# Mutating a minibinder against a YlxR domain protein

An asparagine on a loop of the target, a YlxR domain-containing protein from Chloroflexota, met the starting 63-residue minibinder backbone to backbone. Nearby lay leucines, an isoleucine, a proline and a lysine-rich helix. All structures and binding effects described here came from prediction, not from laboratory tests.

Target sequence: MSSKNKNHVPFRMCIVCREKFNQNQLLRVSFRSGYIKILPNSDDDGRGCYVCNTSKCIKGLTKQTVENGLRTGLSDVDWSRLDSQLNKLVVKAK

Starting binder sequence: QPPPPFDFAFANRLRRIAERYFRKGGIKAAKREAERLAERAEKELGNENAGITAVLILSDLEQ

Modelled complex:
């Protein structure tokens, strides 16, 4: 009878600074059904990439970086939406 | 100096509640309740990321 290790918080690599952090210190960026989601970790495992919840790393995201991390092309509209959401986070981050 | 970690249990619970209110009363209902819960979590439980969590969840619902 197997069970998952429920106490383990995996390390993930931030796609901007390329350092590893506990997953709970990262934002998960994913692309589903034609739009980008940014959530503080989602129950939805699968395709995604991670970025530090810091102004430096959030400001360092580019369209190319996100496309590379998600392995998908983004329209300028999708990128603009993501960029707008990221700016809201920079204002809130200290 | 690293940012405080996200509380995944709070984030998951807030998402479920915001989705429920969204189904009942749209984005206005979801926003009112999510912000209320996030404010309480920040002030009463020290959840420094509660406000950011609410912003992200509400932005996702509006898409």
């Amino acid at each position: 009878m197997s069970s998952k290790n429920k106490n383990h918080v995996p390390f993930r690599m931030c796609i901007v600074c390329r350092e590893k952090f506990n997953q709970n210190q990262l934002l998960r960026v994913s692309f589903r059904s034609g739009y980008i989601k940014i959530l503080p970790n989602s129950d939805d495992d699968g395709r995604g990439c991670y970025v530090c919840n810091t102004s430096k790393c959030i400001k360092g995201l580019t369209k190319q970086t996100v496309e590379n991390g998600l392995r998908t092309g983004l329209s300028d509209v999708d990128w603009s939406r993501l960029d707008s959401q990221l700016n809201k986070l920079v204002v809130k981050a200290k | 100096q690293p940012p405080p970690p996200f509380d995944f249990a709070f984030a998951n619970r807030l998402r479920r509640i915001a989705e429920r209110y969204f189904r009942k009363g749209g984005i206005k209902a979801a926003k009112r309740e999510a912000e209320r819960l996030a404010e309480r979590a920040e002030k009463e439980l020290g959840n420094e990321n509660a406000g950011i969590t609410a912003v992200l969840i509400l932005s996702d619902l509006e898409q």

A script chose the mutations, and each design was made from and compared with the best one so far, called the parent.

## The N-terminal loop at the target's N24

The first design carried F6D. The binder's F6 shared a backbone hydrogen bond with the target's N24 and rested against its N24, L26, L27, P40 and N53. The mutant was predicted to engage the target far less tightly than the parent. It could not be placed reliably, probably because a short, charged side chain covers this partly hydrophobic patch poorly.

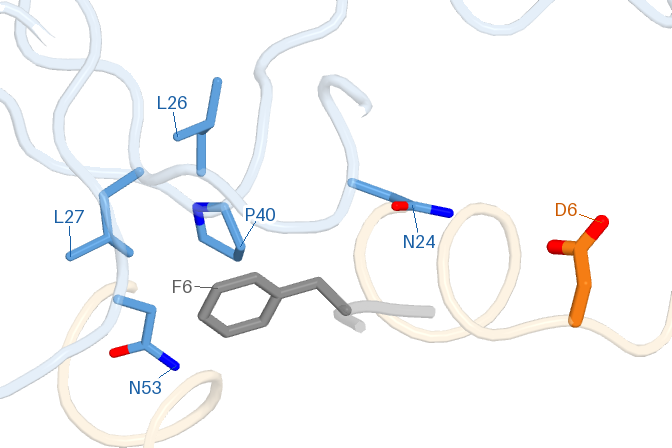
F6D overlaid on the parent's pose, with the old side chain in gray, the new one in orange and the target's N24, L26, L27, P40 and N53 in blue. Only one of the repeated predictions is pictured each time, with dashes for its possible hydrogen bonds; the discussion ignores those that don't recur across predictions.

F6N replaced the same ring, which lay on the target's L26, L27 and P40, with a neutral amide. By prediction, this made the binder much less potent. The pose was again uncertain, suggesting that losing the ring mattered even without an added charge.

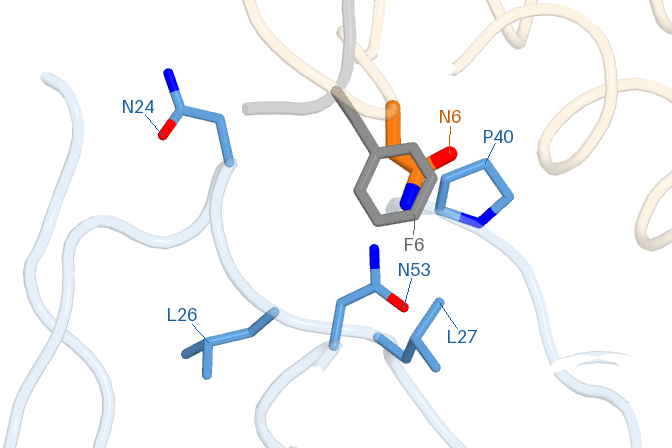
F6N overlaid on the parent's pose beside the target's N24, L26, L27, P40 and N53.

The next design combined F6Y, at that same patch, with N49D, at a binder loop residue that only grazed the target's N53. When both were introduced, predicted binding was greatly weakened. No dependable complex emerged, and the added hydroxyl and the added charge could not be judged separately.

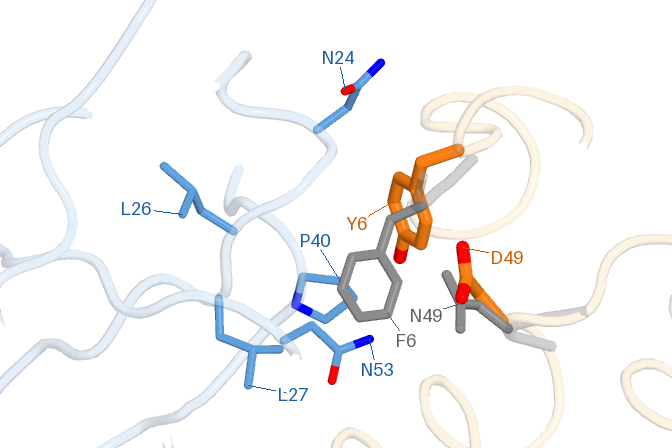
F6Y and N49D overlaid on the parent's pose near the target's N24, L26, L27, P40 and N53.

## Binder helices 1 and 3

R15Y and I57F were made together. In helix 1, the binder's R15 formed a salt bridge with the target's D43, while I57 in helix 3 just brushed the target's L39. This form performed far worse than the parent in the prediction and had no reliable pose. Loss of the charge pair or crowding by either new ring could have been responsible.

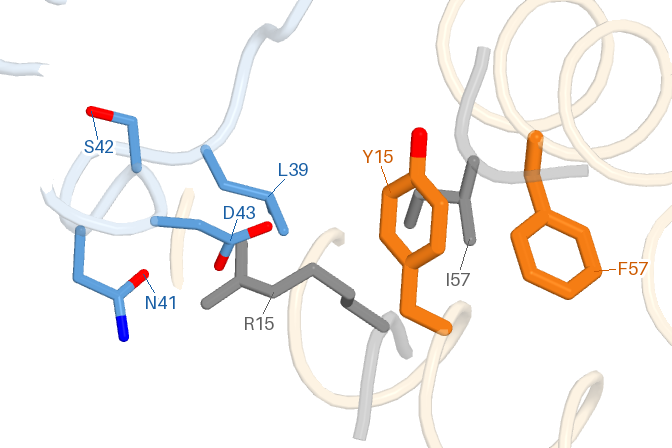
R15Y and I57F with the target's L39, N41, S42 and D43.

L56E and D60N both altered helix 3, where L56 sat against the target's I38, L39, P40 and L89, and D60 against its K37. The double mutant was predicted to hold the target far less tightly than the parent, and its position was unresolved. Burying a glutamate among hydrophobic residues was a plausible cause, although D60N also removed a negative charge beside a lysine.

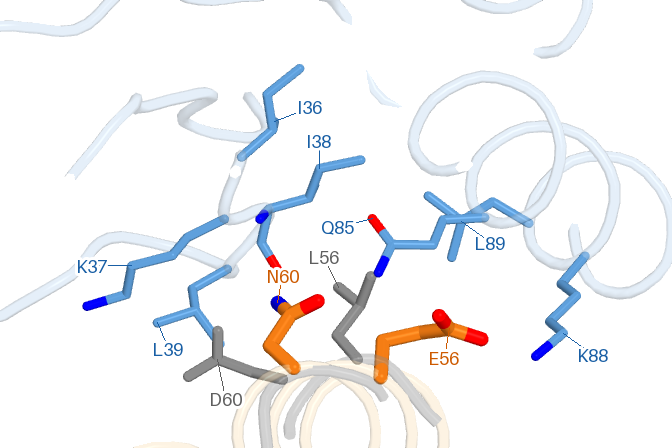
L56E and D60N overlaid on the parent's pose near the target's I36, K37, I38, L39 and L89.

## The loops and the hydrophobic patch

F6Y was next paired with E48P. The binder's F6 occupied the patch beside the target's N24, whereas E48, in the loop before helix 3, had no persistent target contact. The pair made the binder more potent by prediction, and this design became the parent.

Y6 kept the backbone bond to the target's N24 and lay on its L27, P40 and N53. The binder's P3 reached the target's C52, and its P4 and I52 reached N53, P4 through a backbone hydrogen bond. Some contacts were lost, including that of the binder's P5 with N24. Proline may have stiffened the loop, but neither mutation was tested alone. Tyrosine was evidently acceptable here, so the earlier F6Y result may have reflected N49D or the absence of E48P.

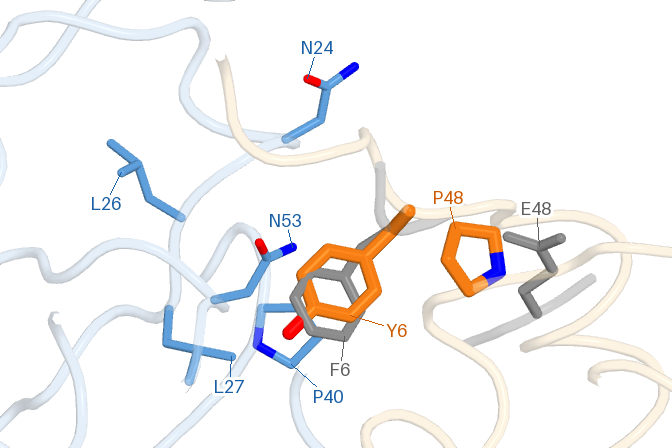
F6Y and E48P with the target's N24, L26, L27, P40 and N53.

L56W enlarged the binder leucine that now touched the target's I38, P40 and L89. With it, modelled binding was sharply weakened. W56 contacted the target's L27, I38 and L39 but no longer P40 or L89, and the binder's Y6 gained contacts with N24 and L26. The indole was probably too bulky to seat helix 3 as leucine had.

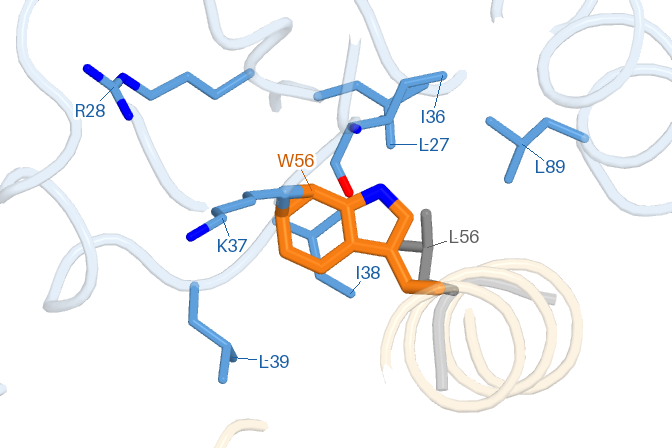
L56W among the target's L27, I36, I38, L39 and L89.

P4F changed a binder residue whose backbone hydrogen-bonded to the target's N53. This form was predicted to outperform the parent and replaced it. F4 kept that bond, and the binder's P5 gained the target's Q25, while contacts from the binder's P2 to F21 and from its N49 to N53 disappeared. The ring found no clear partner, so the gain may have come from a less constrained loop settling differently.

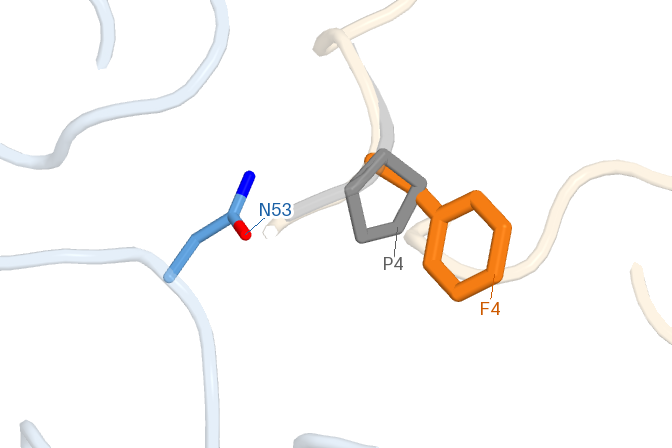
P4F beside the target's N53.

Q1K changed the binder's first residue, which lightly touched the target's T54. The mutant was expected to engage the target less tightly than the parent. K1 made no lasting contact. Repulsion from this lysine-rich target was possible, but the contacts did not establish a cause.

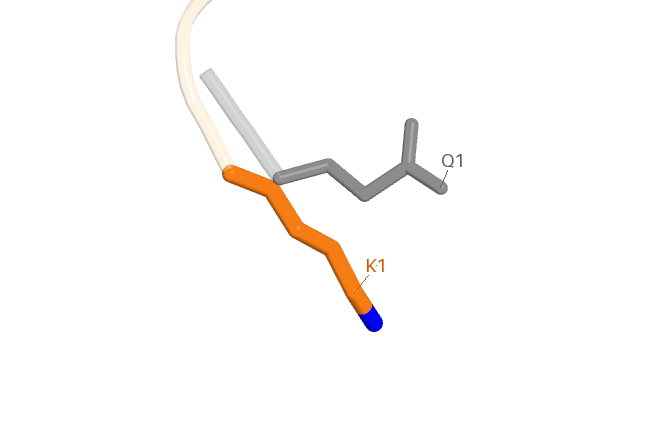
Q1K, with no target residue close enough to be drawn.

## The target's C-terminal lysines and the interface edges

E42A shortened a glutamate in binder helix 2 that lay against the target's K94 and formed a salt bridge with it. The mutation rendered the binder much less potent in the model. A42 had no consistent contact, suggesting that the charge pair had helped secure the target's C-terminus.

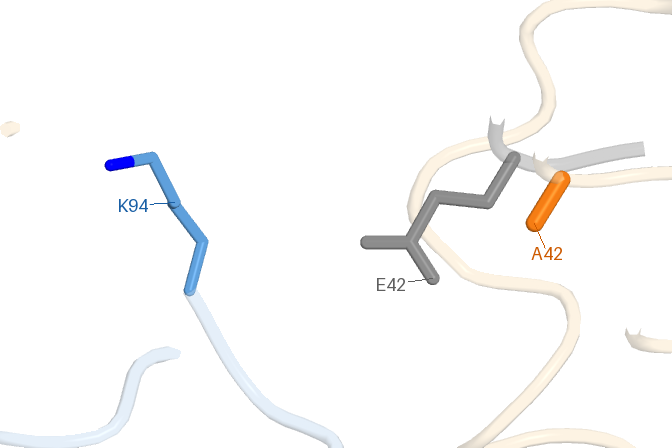
E42A beside the target's K94.

G51E added a side chain in binder helix 3, where glycine had scarcely met the target's K92. When it was introduced, predicted binding fell steeply. E51 nevertheless lay against K92 and formed a salt bridge with it, while the binder's P5 lost the target's Q25. The new contacts did not explain the decline, though the close approach of the helices may have required glycine.

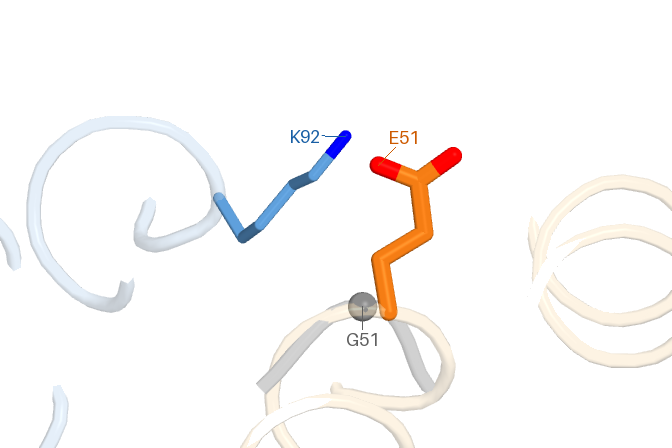
G51E beside the target's K92.

P3V and Q63S altered opposite ends of the binder. P3 nestled against the target's F21, Q25, C52 and T54, with a backbone hydrogen bond to Q25, and Q63 touched the target's Y35. This form fared far worse than the parent in the prediction and could not be positioned with confidence. Losing the well-fitted proline ring seemed the likelier cause, but it was not isolated.

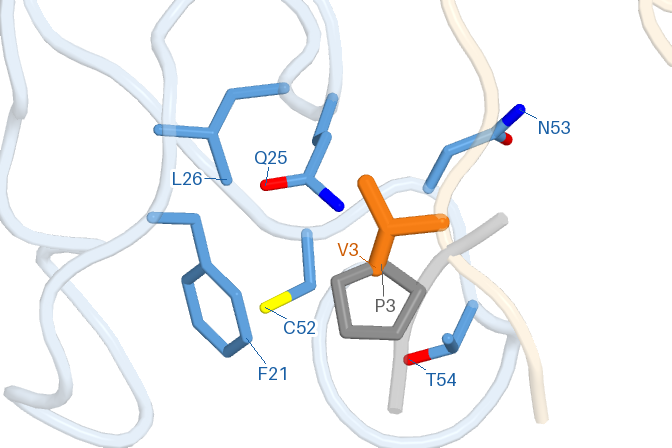
P3V with the target's F21, Q25, C52 and T54.

I52L and V55I made conservative changes in binder helix 3. I52 contacted the target's N53, L89, K92 and A93, and V55 its K88, L89 and K92. The binder bearing both was predicted to bind far less tightly than the parent. L52 lost N53 and A93, and I55 lost L89. The binder's E42 also lost its salt bridge and P5 its Q25 contact, although Y6 gained the target's L27 and S59 its Q85. Altered side-chain shapes may have shifted the helix.

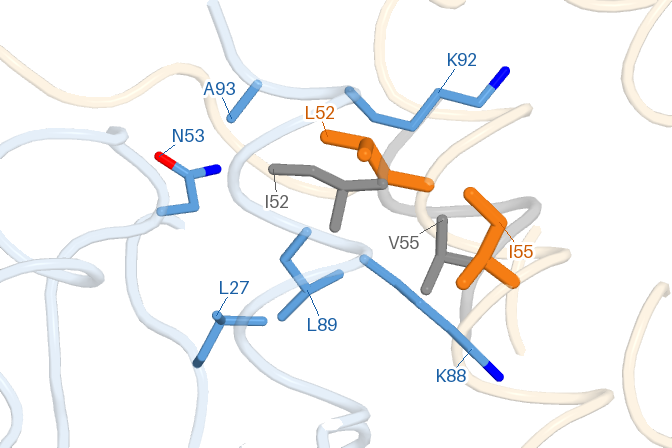
I52L and V55I with the target's N53, K88, L89, K92 and A93.

V55I was then made alone, at the binder valine lying against the target's K88, L89 and K92. It left the binder much less potent by prediction. I55 again lost L89, and the binder's unchanged I52 lost the target's N53. One extra carbon thus sufficed, perhaps by holding the helices apart, and the effect of I52L remained unknown.

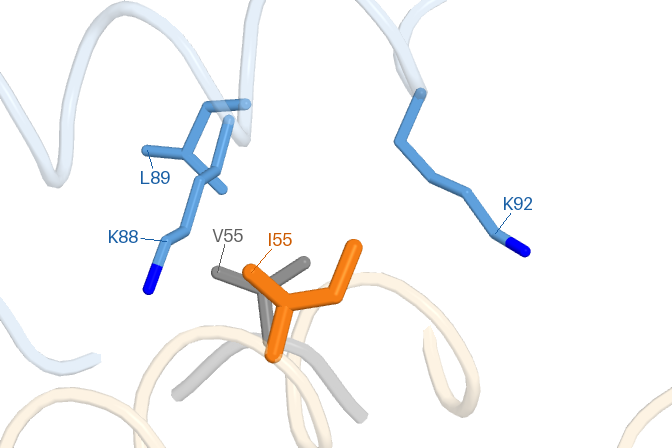
V55I beside the target's K88, L89 and K92.

## Helix 1 and the N-terminal loop

A11Y replaced an alanine in binder helix 1 that had no regular contact with the target. With this mutation, predicted binding improved, and the design became the parent. Y11 had no regular contact either, so the interface offered no explanation, although an effect on the binder's own fold was conceivable.

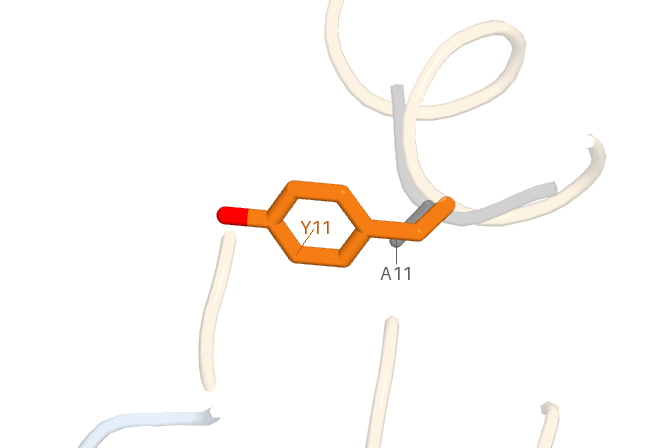
A11Y, with no target residue close enough to be drawn.

P2A was combined with Y6E. The binder's P2 skimmed the target's T54, while Y6 lay against its N24, Q25, L26, I38 and N53 and hydrogen-bonded to the backbones of N24 and L26. This form was predicted to perform far worse than the parent and gave no trustworthy pose. That matched the earlier losses of the ring at position 6, though P2A may have contributed.

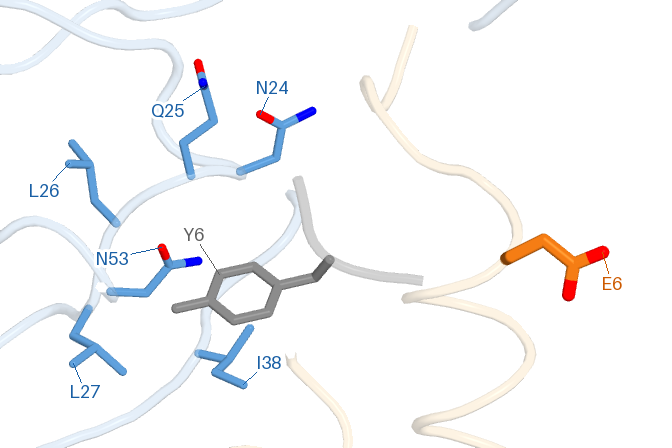
Y6E overlaid on the parent's pose near the target's N24, Q25, L26, I38 and N53.

P2L changed only the binder proline that skimmed the target's T54. The mutant was predicted to engage the target far less tightly than the parent. L2 made similarly faint contact, but the binder's Y6 lost the target's Q25 and L26, including the hydrogen bond to L26, and gained L27. Proline may have shaped the loop that positioned Y6.

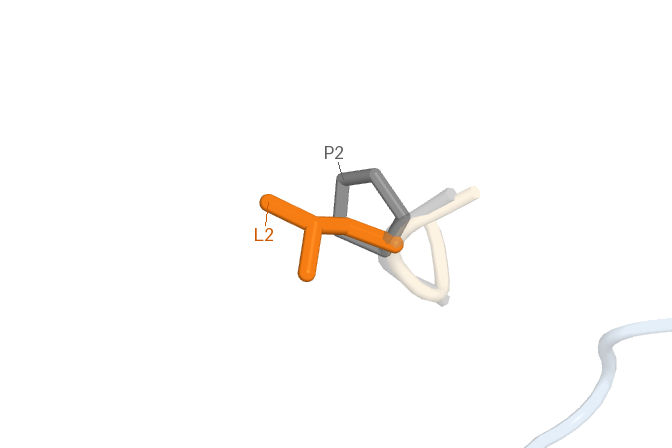
P2L, with no target residue close enough to be drawn.

## The interface as a whole

The best design carried P4F, F6Y, A11Y and E48P. It was predicted to bind far better than the starting binder, with a confidently modelled interface.

Best binder sequence: QPPFPYDFAFYNRLRRIAERYFRKGGIKAAKREAERLAERAEKELGNPNAGITAVLILSDLEQ

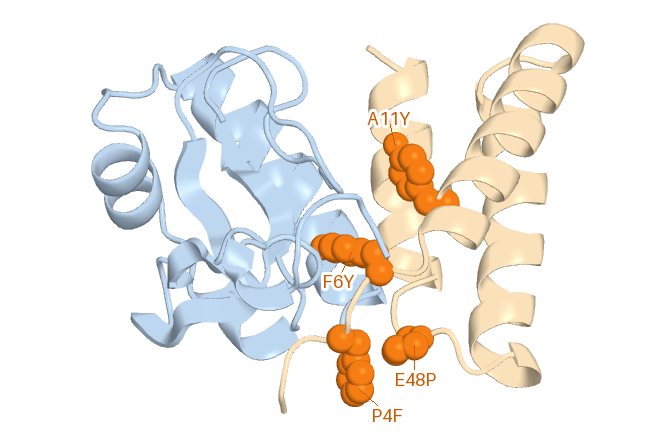
The whole final complex, with the target in pale blue, the binder in pale orange and side chains that differ from the start as orange spheres.

The predictions favored a binder loop running along the target's N24, Q25 and N53, held by backbone hydrogen bonds from positions 6, 3 and 4. Position 6 called for an aromatic ring, and every design with an acid or amide there fared poorly. Proline was favored at position 2 and, less certainly, at position 3, beside the target's F21 and C52. Phenylalanine at 4, tyrosine at 11 and proline at 48 belonged to the preferred design without evident side-chain partners.

On helix 3, the predictions favored closely sized aliphatic residues against the target's L89 and its neighbors: isoleucine at 52, valine at 55 and leucine at 56. They also favored glycine at 51 and, on helix 2, a glutamate at 42 to pair with the target's K94. They argued against lysine at position 1, extra bulk at 55 or 56, and glutamate at 51, even though it formed a salt bridge.